The target was a reverse transcriptase domain-containing protein from Pseudomonas.

Target sequence: MTSFYLRGVQTIPCMSIFAEEFLPKISCFNSLTRDLRKASIEVKHLVFLDNKIFIDPSSVRQLQREFGQELRGIRYSTEGRVTRNTVTIREVDVVWLTQVKEQDQ

Starting antibody Fv, numbered sequentially along each chain: VH: EVQLVESGAEVKKPGSSVKVSCKASGDIFSDLDISWVRQAPGQGLEWMGGIFTIFDATNYAQKFQGRVTITADESTSTAYMELSSLRSEDTAVYYCARRRYVDTGGGYYESGGLVWGQGTTVTVSS VL: QSALTQPASVSGSLGQSVTISCTGSSSDVGRLYGLSWYQQHPGKAPNLMIYDTNRASGVSNRFSGSKSGNTASLTISGLQAEDEADYYCSSLLNVLIYVFGGGTKLTVL

Predicted structure:
Amino acid sequence: MTSFYLRGVQTIPCMSIFAEEFLPKISCFNSLTRDLRKASIEVKHLVFLDNKIFIDPSSVRQLQREFGQELRGIRYSTEGRVTRNTVTIREVDVVWLTQVKEQDQ
Amino acid sequence: EVQLVESGAEVKKPGSSVKVSCKASGDIFSDLDISWVRQAPGQGLEWMGGIFTIFDATNYAQKFQGRVTITADESTSTAYMELSSLRSEDTAVYYCARRRYVDTGGGYYESGGLVWGQGTTVTVSS
Amino acid sequence: QSALTQPASVSGSLGQSVTISCTGSSSDVGRLYGLSWYQQHPGKAPNLMIYDTNRASGVSNRFSGSKSGNTASLTISGLQAEDEADYYCSSLLNVLIYVFGGGTKLTVL
């Protein structure tokens, strides 16, 4: 199974999608990507097989403003010194990475 | 384990304001996600509004729009709710509540309900 | 007037089971997004019992939650005197806005 990861993203084992789910999933993914860009949200990475759209943290206020009624499932994970922040919109995960706060740099 | 401690009970005159604080401790994340919910004597729970600092967002229930102000100080992990132009029907217990996060394994945290403060009784009487 | 409808009261005998319903009245609330159940004893703060259909930590396995369509159910089996309390469901319109049901008073006979 071929992996579709963006370079620089944590390596994930090969993933697959049932053939009958492919077209609906890619259609939802592409539609949301277009709508995010139309709302001036900076999309950084598209990881279709992991169902994730990574956005720039500076766009989070705009994400809430334009998609606030659709935001579901706020959740977090910690990967070293980075927090992965995830919400779900139209069954697609929208993700942004933030740094764990430290003393002045 | 997140714990929320609210400021003490208040007795207020009609027309005045009250400001209740809610200090969070034991939180694994620095952002504040605090809702304010009131309960008049013998009545149900009524969401007043909330603040979610990761989104820089403050929302108010329409009933309280214009009278309630919710703020947060992330450096002290404290949220505040100020209700102005108090009336006798504002007599209630005022709760702060924080979105609860559950470790579902492997350092992954999902939201799962609310953790509540002990409540602050505000009595408005002449 | 809550968009989440609960019965005003329910009752059950010691050792029996009781079910409390929670129904969303609109398409947005009827999704039961962020569904939660809270128990509140007199003079006390609400306490989380169920989030979605999962028991919160420390909650007895006598409490269970389910949902189907726009209706959620809290079931309490093996009723005990201390189960007598008010029960609230809640959901989210989105990640920022909570909606609470009107509450259900459980009487244990």

All structures and outcomes described here were predicted by computation and judged at the binding interface, rather than measured.

## Heavy Phe55 to Trp

Modeling suggested that, upon mutation of heavy Phe55 to Trp, the binder lost much of its affinity. In the starting design, which served as the first template, this CDR-H2 phenylalanine lay against target Val60, Gln64, Leu71 and Trp96. The tryptophan candidate could not be placed reliably on the target, perhaps because its larger ring did not fit this mostly hydrophobic patch. Phenylalanine was kept.

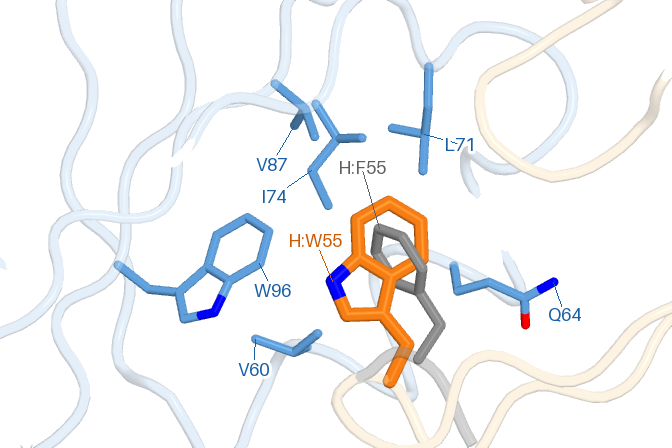
Heavy Phe55 (gray) to Trp (orange), with target residues in blue, including Val60, Gln64, Leu71 and Trp96. The close-ups each come from a single predicted structure, whose polar contacts are dashed; the description keeps to bonds found in a majority of the models.

## Heavy Ser111 to Ala

With heavy Ser111 changed to Ala, affinity was expected to stay about level. Both residues only grazed target Ile74 from CDR-H3, so the serine hydroxyl apparently contributed little. A new contact between heavy Phe55 and target Val87 brought no clear benefit, and the template was unchanged.

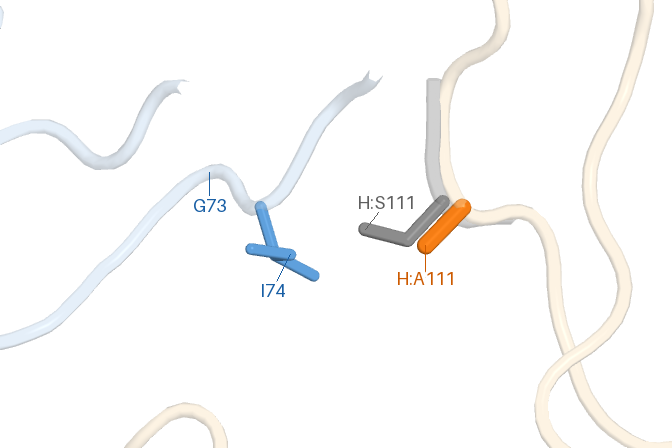
Heavy Ser111 to Ala, beside target Gly73 and Ile74.

## Heavy Tyr109 to Phe

The heavy Tyr109 to Phe candidate was predicted to perform on par with the template. With either side chain, the backbone of this CDR-H3 residue formed a hydrogen bond with the backbone of target Tyr76. Such a bond does not involve the ring hydroxyl, which probably explained why its removal was tolerated. The template retained tyrosine.

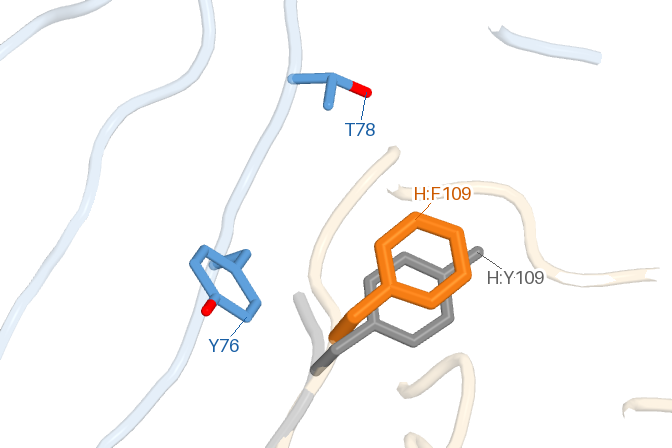
Heavy Tyr109 to Phe, with target Tyr76 and Thr78.

## Heavy Ala57 to Leu

Mutation of heavy Ala57 to Leu cost the binder affinity, according to the modeling. The alanine methyl group in CDR-H2 had rested against Gln64 on a target helix, whereas the leucine candidate had no dependable bound arrangement. There may have been too little room beside the helix for a longer, branched side chain. Alanine stayed.

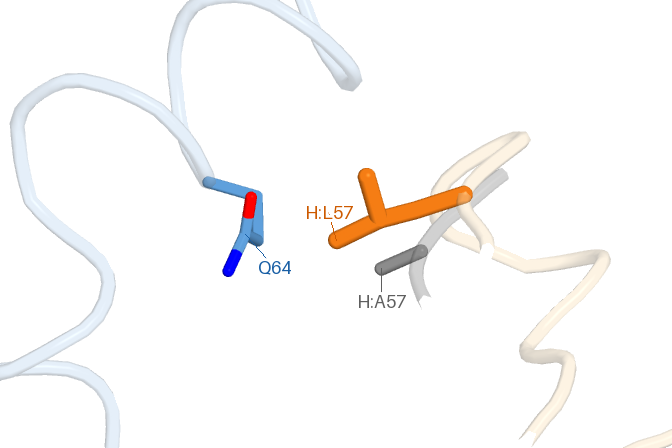
Heavy Ala57 to Leu, next to target Gln64.

## Light Leu96 to Phe

When light Leu96 was changed to Phe, predicted affinity increased. Leucine at this CDR-L3 position had contacted only target Gln64; phenylalanine kept that contact and also reached Gly68 and Leu71. Glycine leaves an open surface on a helix, and a flat, nonpolar ring plausibly covered it while meeting the nearby target leucine. This candidate became the template.

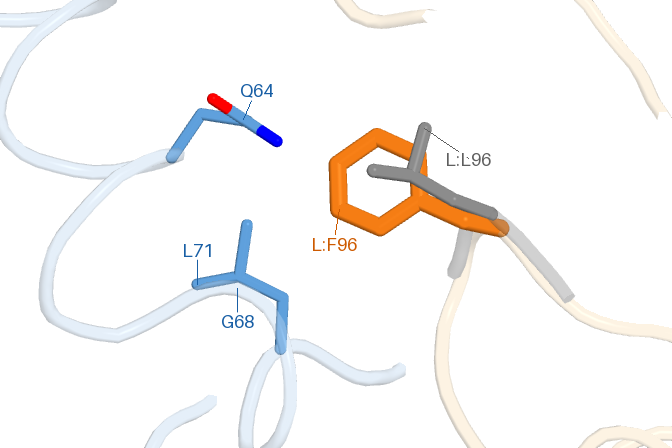
Light Leu96 to Phe, with target Gln64, Gly68 and Leu71.

## Heavy Tyr101 to Pro

The heavy Tyr101 to Pro candidate performed worse than the template in the predictions. The CDR-H3 tyrosine had leaned on target Tyr76, which proline scarcely reached. Contacts appeared elsewhere, from heavy Phe55 to target Val87 and from heavy Tyr108 to target Tyr76, but seemingly could not make up for the missing aromatic ring. Proline may also have constrained the loop. The mutation was dropped.

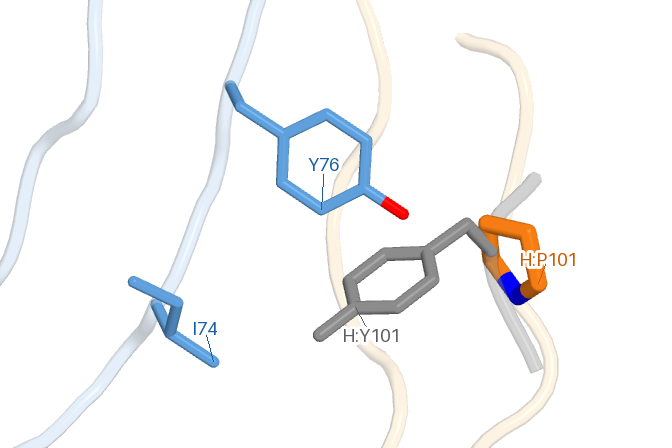
Heavy Tyr101 to Pro, near target Ile74 and Tyr76.

## Light Phe96 to Tyr

Modeling indicated that, upon mutation of light Phe96 to Tyr, the binder suffered a large loss of affinity. The ring still met target Gly68 and Leu71 but no longer lay against Gln64. The added hydroxyl may have shifted the ring or been buried without a hydrogen-bond partner, although the contacts alone did not account for so steep a fall. Phenylalanine remained in the template.

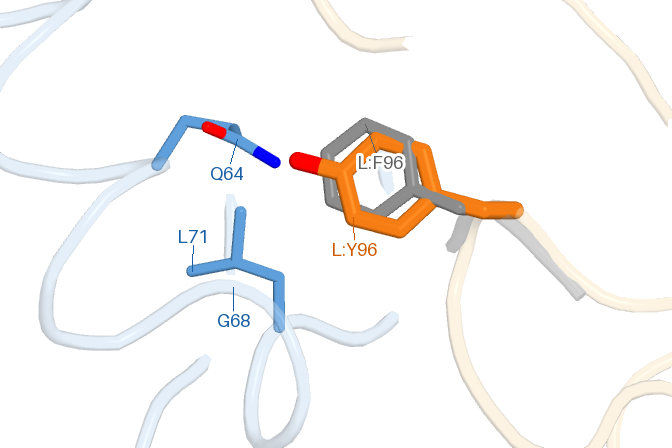
Light Phe96 to Tyr, with target Gln64, Gly68 and Leu71.

## Light Asn94 to Leu

With light Asn94 changed to Leu, affinity was expected to fall sharply. Asparagine in CDR-L3 had sat against target Gln69, and no trustworthy complex emerged for the mutant. Leucine is similar in size but lacks the polar amide, suggesting that this site, or the shape of the loop, depended on more than bulk. The candidate was set aside.

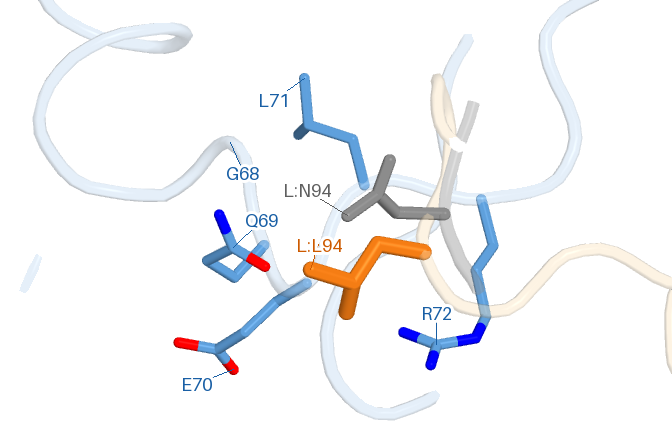
Light Asn94 to Leu, with the variant overlaid on the earlier design's pose near target Gly68, Gln69 and Glu70.

## Heavy Asp31 to His

The heavy Asp31 to His candidate was predicted to outperform the template. Aspartate in CDR-H1 had made no consistent contact with the target. Histidine both lay against target Tyr76 and formed a hydrogen bond with it, and heavy Tyr101 gained a hydrogen bond to the same residue. Being aromatic as well as polar, the imidazole ring probably made a good partner for tyrosine. The mutation was carried forward alongside light Phe96.

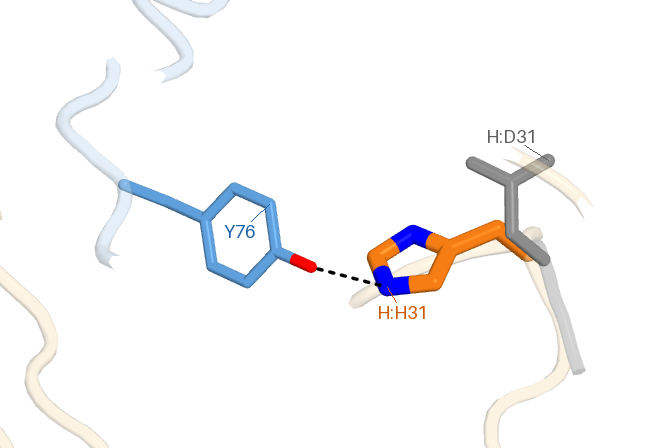
Heavy Asp31 to His, beside target Tyr76.

## Light Asn94 to Tyr

Modeling suggested that mutation of light Asn94 to Tyr weakened binding. Tyrosine preserved the contact with target Gln69, but the heavy-chain contacts shifted. Heavy His31 exchanged its hydrogen bond to target Tyr76 for one to Asn85, while heavy Phe29 and Phe52 lost their respective contacts with target Tyr76 and Ile74. Heavy Ile54 picked up target Ile74, and heavy Phe55 picked up target Val87. The bulky ring may have altered how the whole Fv was seated, and it was not adopted.

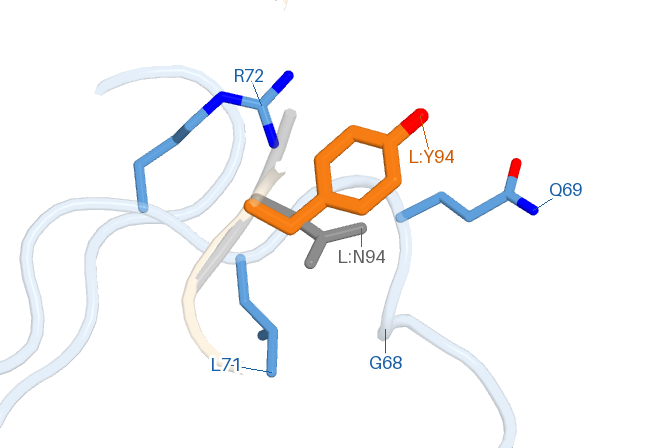
Light Asn94 to Tyr, with target Gly68, Gln69, Leu71 and Arg72.

## Heavy Ile54 to Leu

When heavy Ile54 was changed to Leu, computed affinity rose. In the template, this CDR-H2 isoleucine touched target Tyr76 and Trp96. Leucine held both and added Asn85, while neighboring heavy Phe55 gained contact with target Val87. The isomers differ in where they branch, so the benefit likely came from a closer fit to the target's strands. Heavy Leu54 joined heavy His31 and light Phe96 in the template.

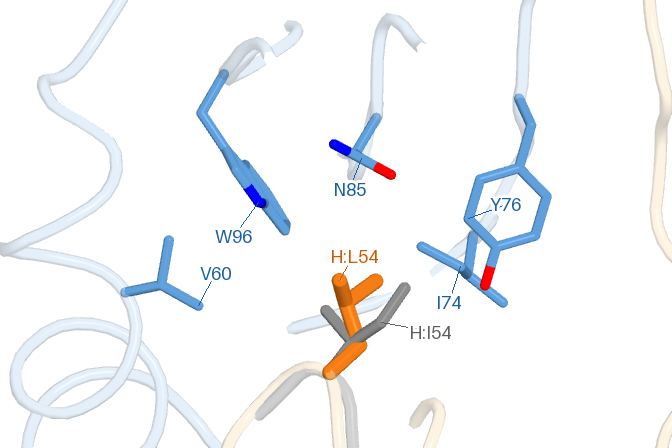
Heavy Ile54 to Leu, among target residues including Tyr76, Asn85 and Trp96.

## Heavy Asp56 to Gln

The heavy Asp56 to Gln candidate roughly matched the template in predicted binding. Aspartate in CDR-H2 had formed a salt bridge with target Arg61, whereas neutral glutamine simply rested against the arginine. Pairing charges requires shedding some bound water, which may have left the bridge with little net advantage. Aspartate was retained.

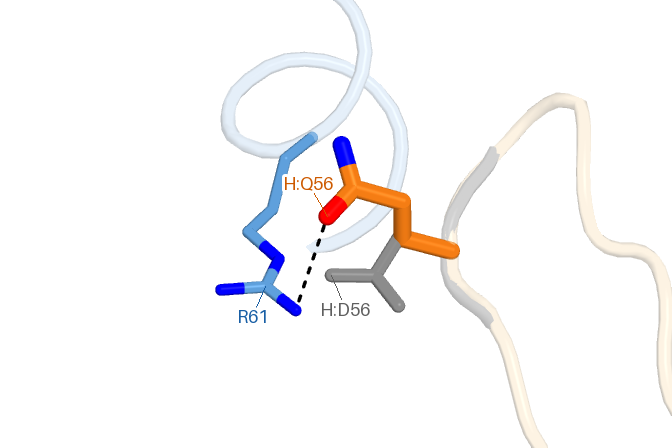
Heavy Asp56 to Gln, next to target Arg61.

## Light Phe96 to Leu

Upon reversion of light Phe96 to Leu, the binder lost modeled affinity. Leucine again reached only target Gln64, giving up Gly68 and Leu71, and heavy Phe55 lost touch with target Val87. The broader coverage of the phenyl ring thus appeared to matter even after the heavy-chain mutations, and the template kept it.

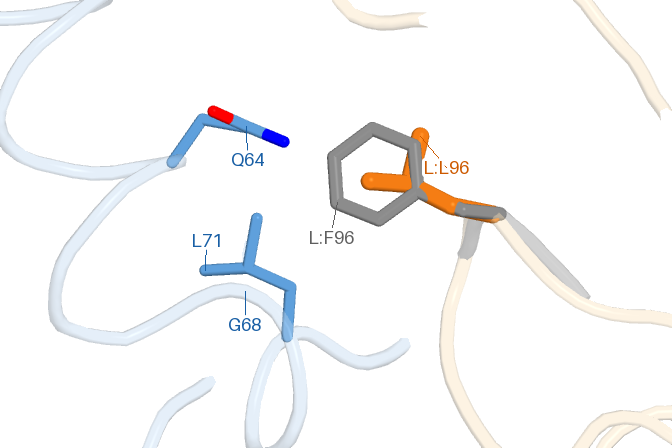
Light Phe96 to Leu, with target Gln64, Gly68 and Leu71.

## Light Asn94 to Thr

With light Asn94 changed to Thr, affinity was expected to decrease. Threonine touched target Gln69 as asparagine had, so the contacts did not explain the loss. Since leucine and tyrosine had also fared poorly, the position may have relied on asparagine's particular amide geometry or backbone preferences, which a small polar substitute could not supply. Asparagine stayed.

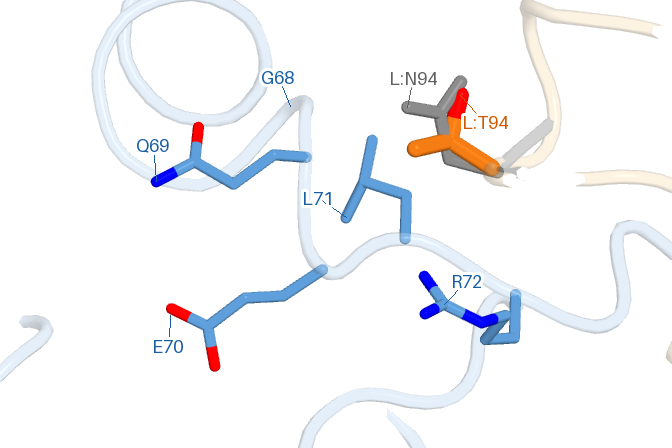
Light Asn94 to Thr, alongside target Gly68 through Arg72.

## Heavy Tyr108 to Ala

The heavy Tyr108 to Ala candidate was computed to perform about as well as the template. The CDR-H3 tyrosine had lain against target Ser77, while alanine only brushed Tyr76 and Ser77. That a whole ring could be removed at no clear cost suggested that its contact was peripheral. With no gain either, the template stood.

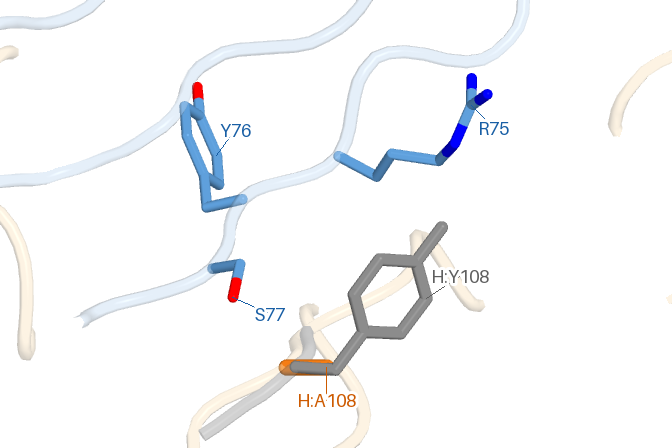
Heavy Tyr108 to Ala, near target Arg75, Tyr76 and Ser77.

## Heavy Tyr109 to Pro

Modeling suggested that, upon mutation of heavy Tyr109 to Pro, the binder lost a great deal of affinity. The backbone hydrogen bond with target Tyr76 disappeared, leaving only a glancing contact with Arg75. Heavy Leu54 also parted from target Asn85, and heavy Tyr108 from target Ser77. Unlike the tolerated phenylalanine, proline lacks an amide hydrogen and restricts the backbone, so it probably disrupted the pairing of CDR-H3 with the target strand. The mutation was discarded.

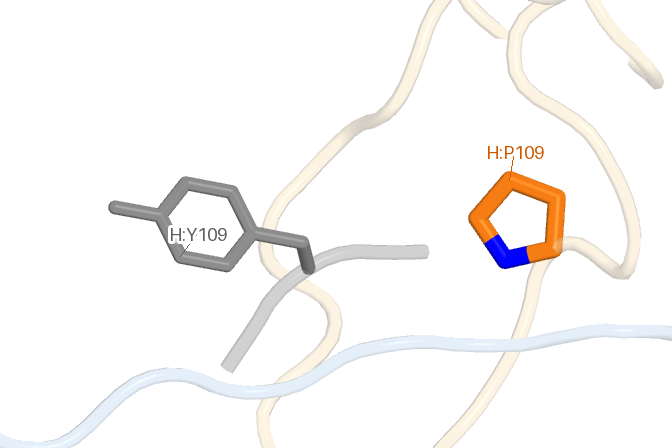
Heavy Tyr109 to Pro, with the old binder overlaid on the new pose.

## The resulting design

The best design combined heavy Asp31 to His, heavy Ile54 to Leu and light Leu96 to Phe. It ranked far above the start in predicted binding, and its interface was modeled with confidence.

Final sequence: VH: EVQLVESGAEVKKPGSSVKVSCKASGDIFSHLDISWVRQAPGQGLEWMGGIFTLFDATNYAQKFQGRVTITADESTSTAYMELSSLRSEDTAVYYCARRRYVDTGGGYYESGGLVWGQGTTVTVSS VL: QSALTQPASVSGSLGQSVTISCTGSSSDVGRLYGLSWYQQHPGKAPNLMIYDTNRASGVSNRFSGSKSGNTASLTISGLQAEDEADYYCSSLLNVFIYVFGGGTKLTVL

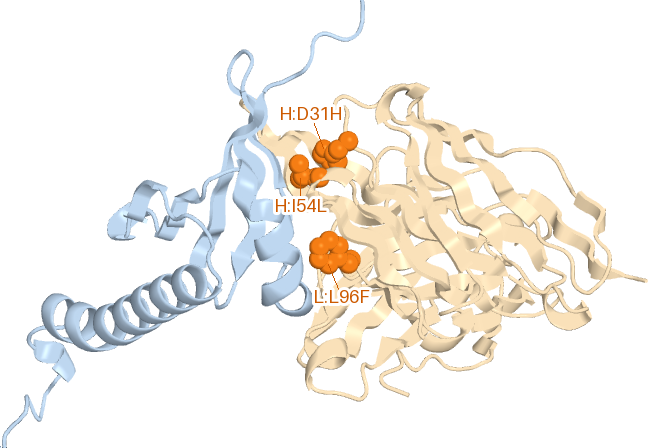
The final complex, with the target pale blue, the binder pale orange and the side chains that differ from the start as orange spheres.

## What the target favored

The predictions favored closely fitted nonpolar side chains: phenylalanine at heavy 55 against target Val60, Leu71 and Trp96, leucine at heavy 54 against the target's strands, and phenylalanine at light 96 over target Gln64, Gly68 and Leu71. Around target Tyr76, they favored rings capable of hydrogen bonding, namely heavy His31 and Tyr101, together with a backbone at heavy 109 free to pair with the strand, as with tyrosine or phenylalanine. Small alanine was preferred at heavy 57, and asparagine at light 94.

The charge of heavy Asp56, the ring of heavy Tyr108 and the hydroxyl of heavy Ser111 each appeared dispensable when tested. The predictions argued against extra bulk at heavy 55 or 57, proline at heavy 101 or 109, a ring hydroxyl at light 96, and every replacement tried for light Asn94.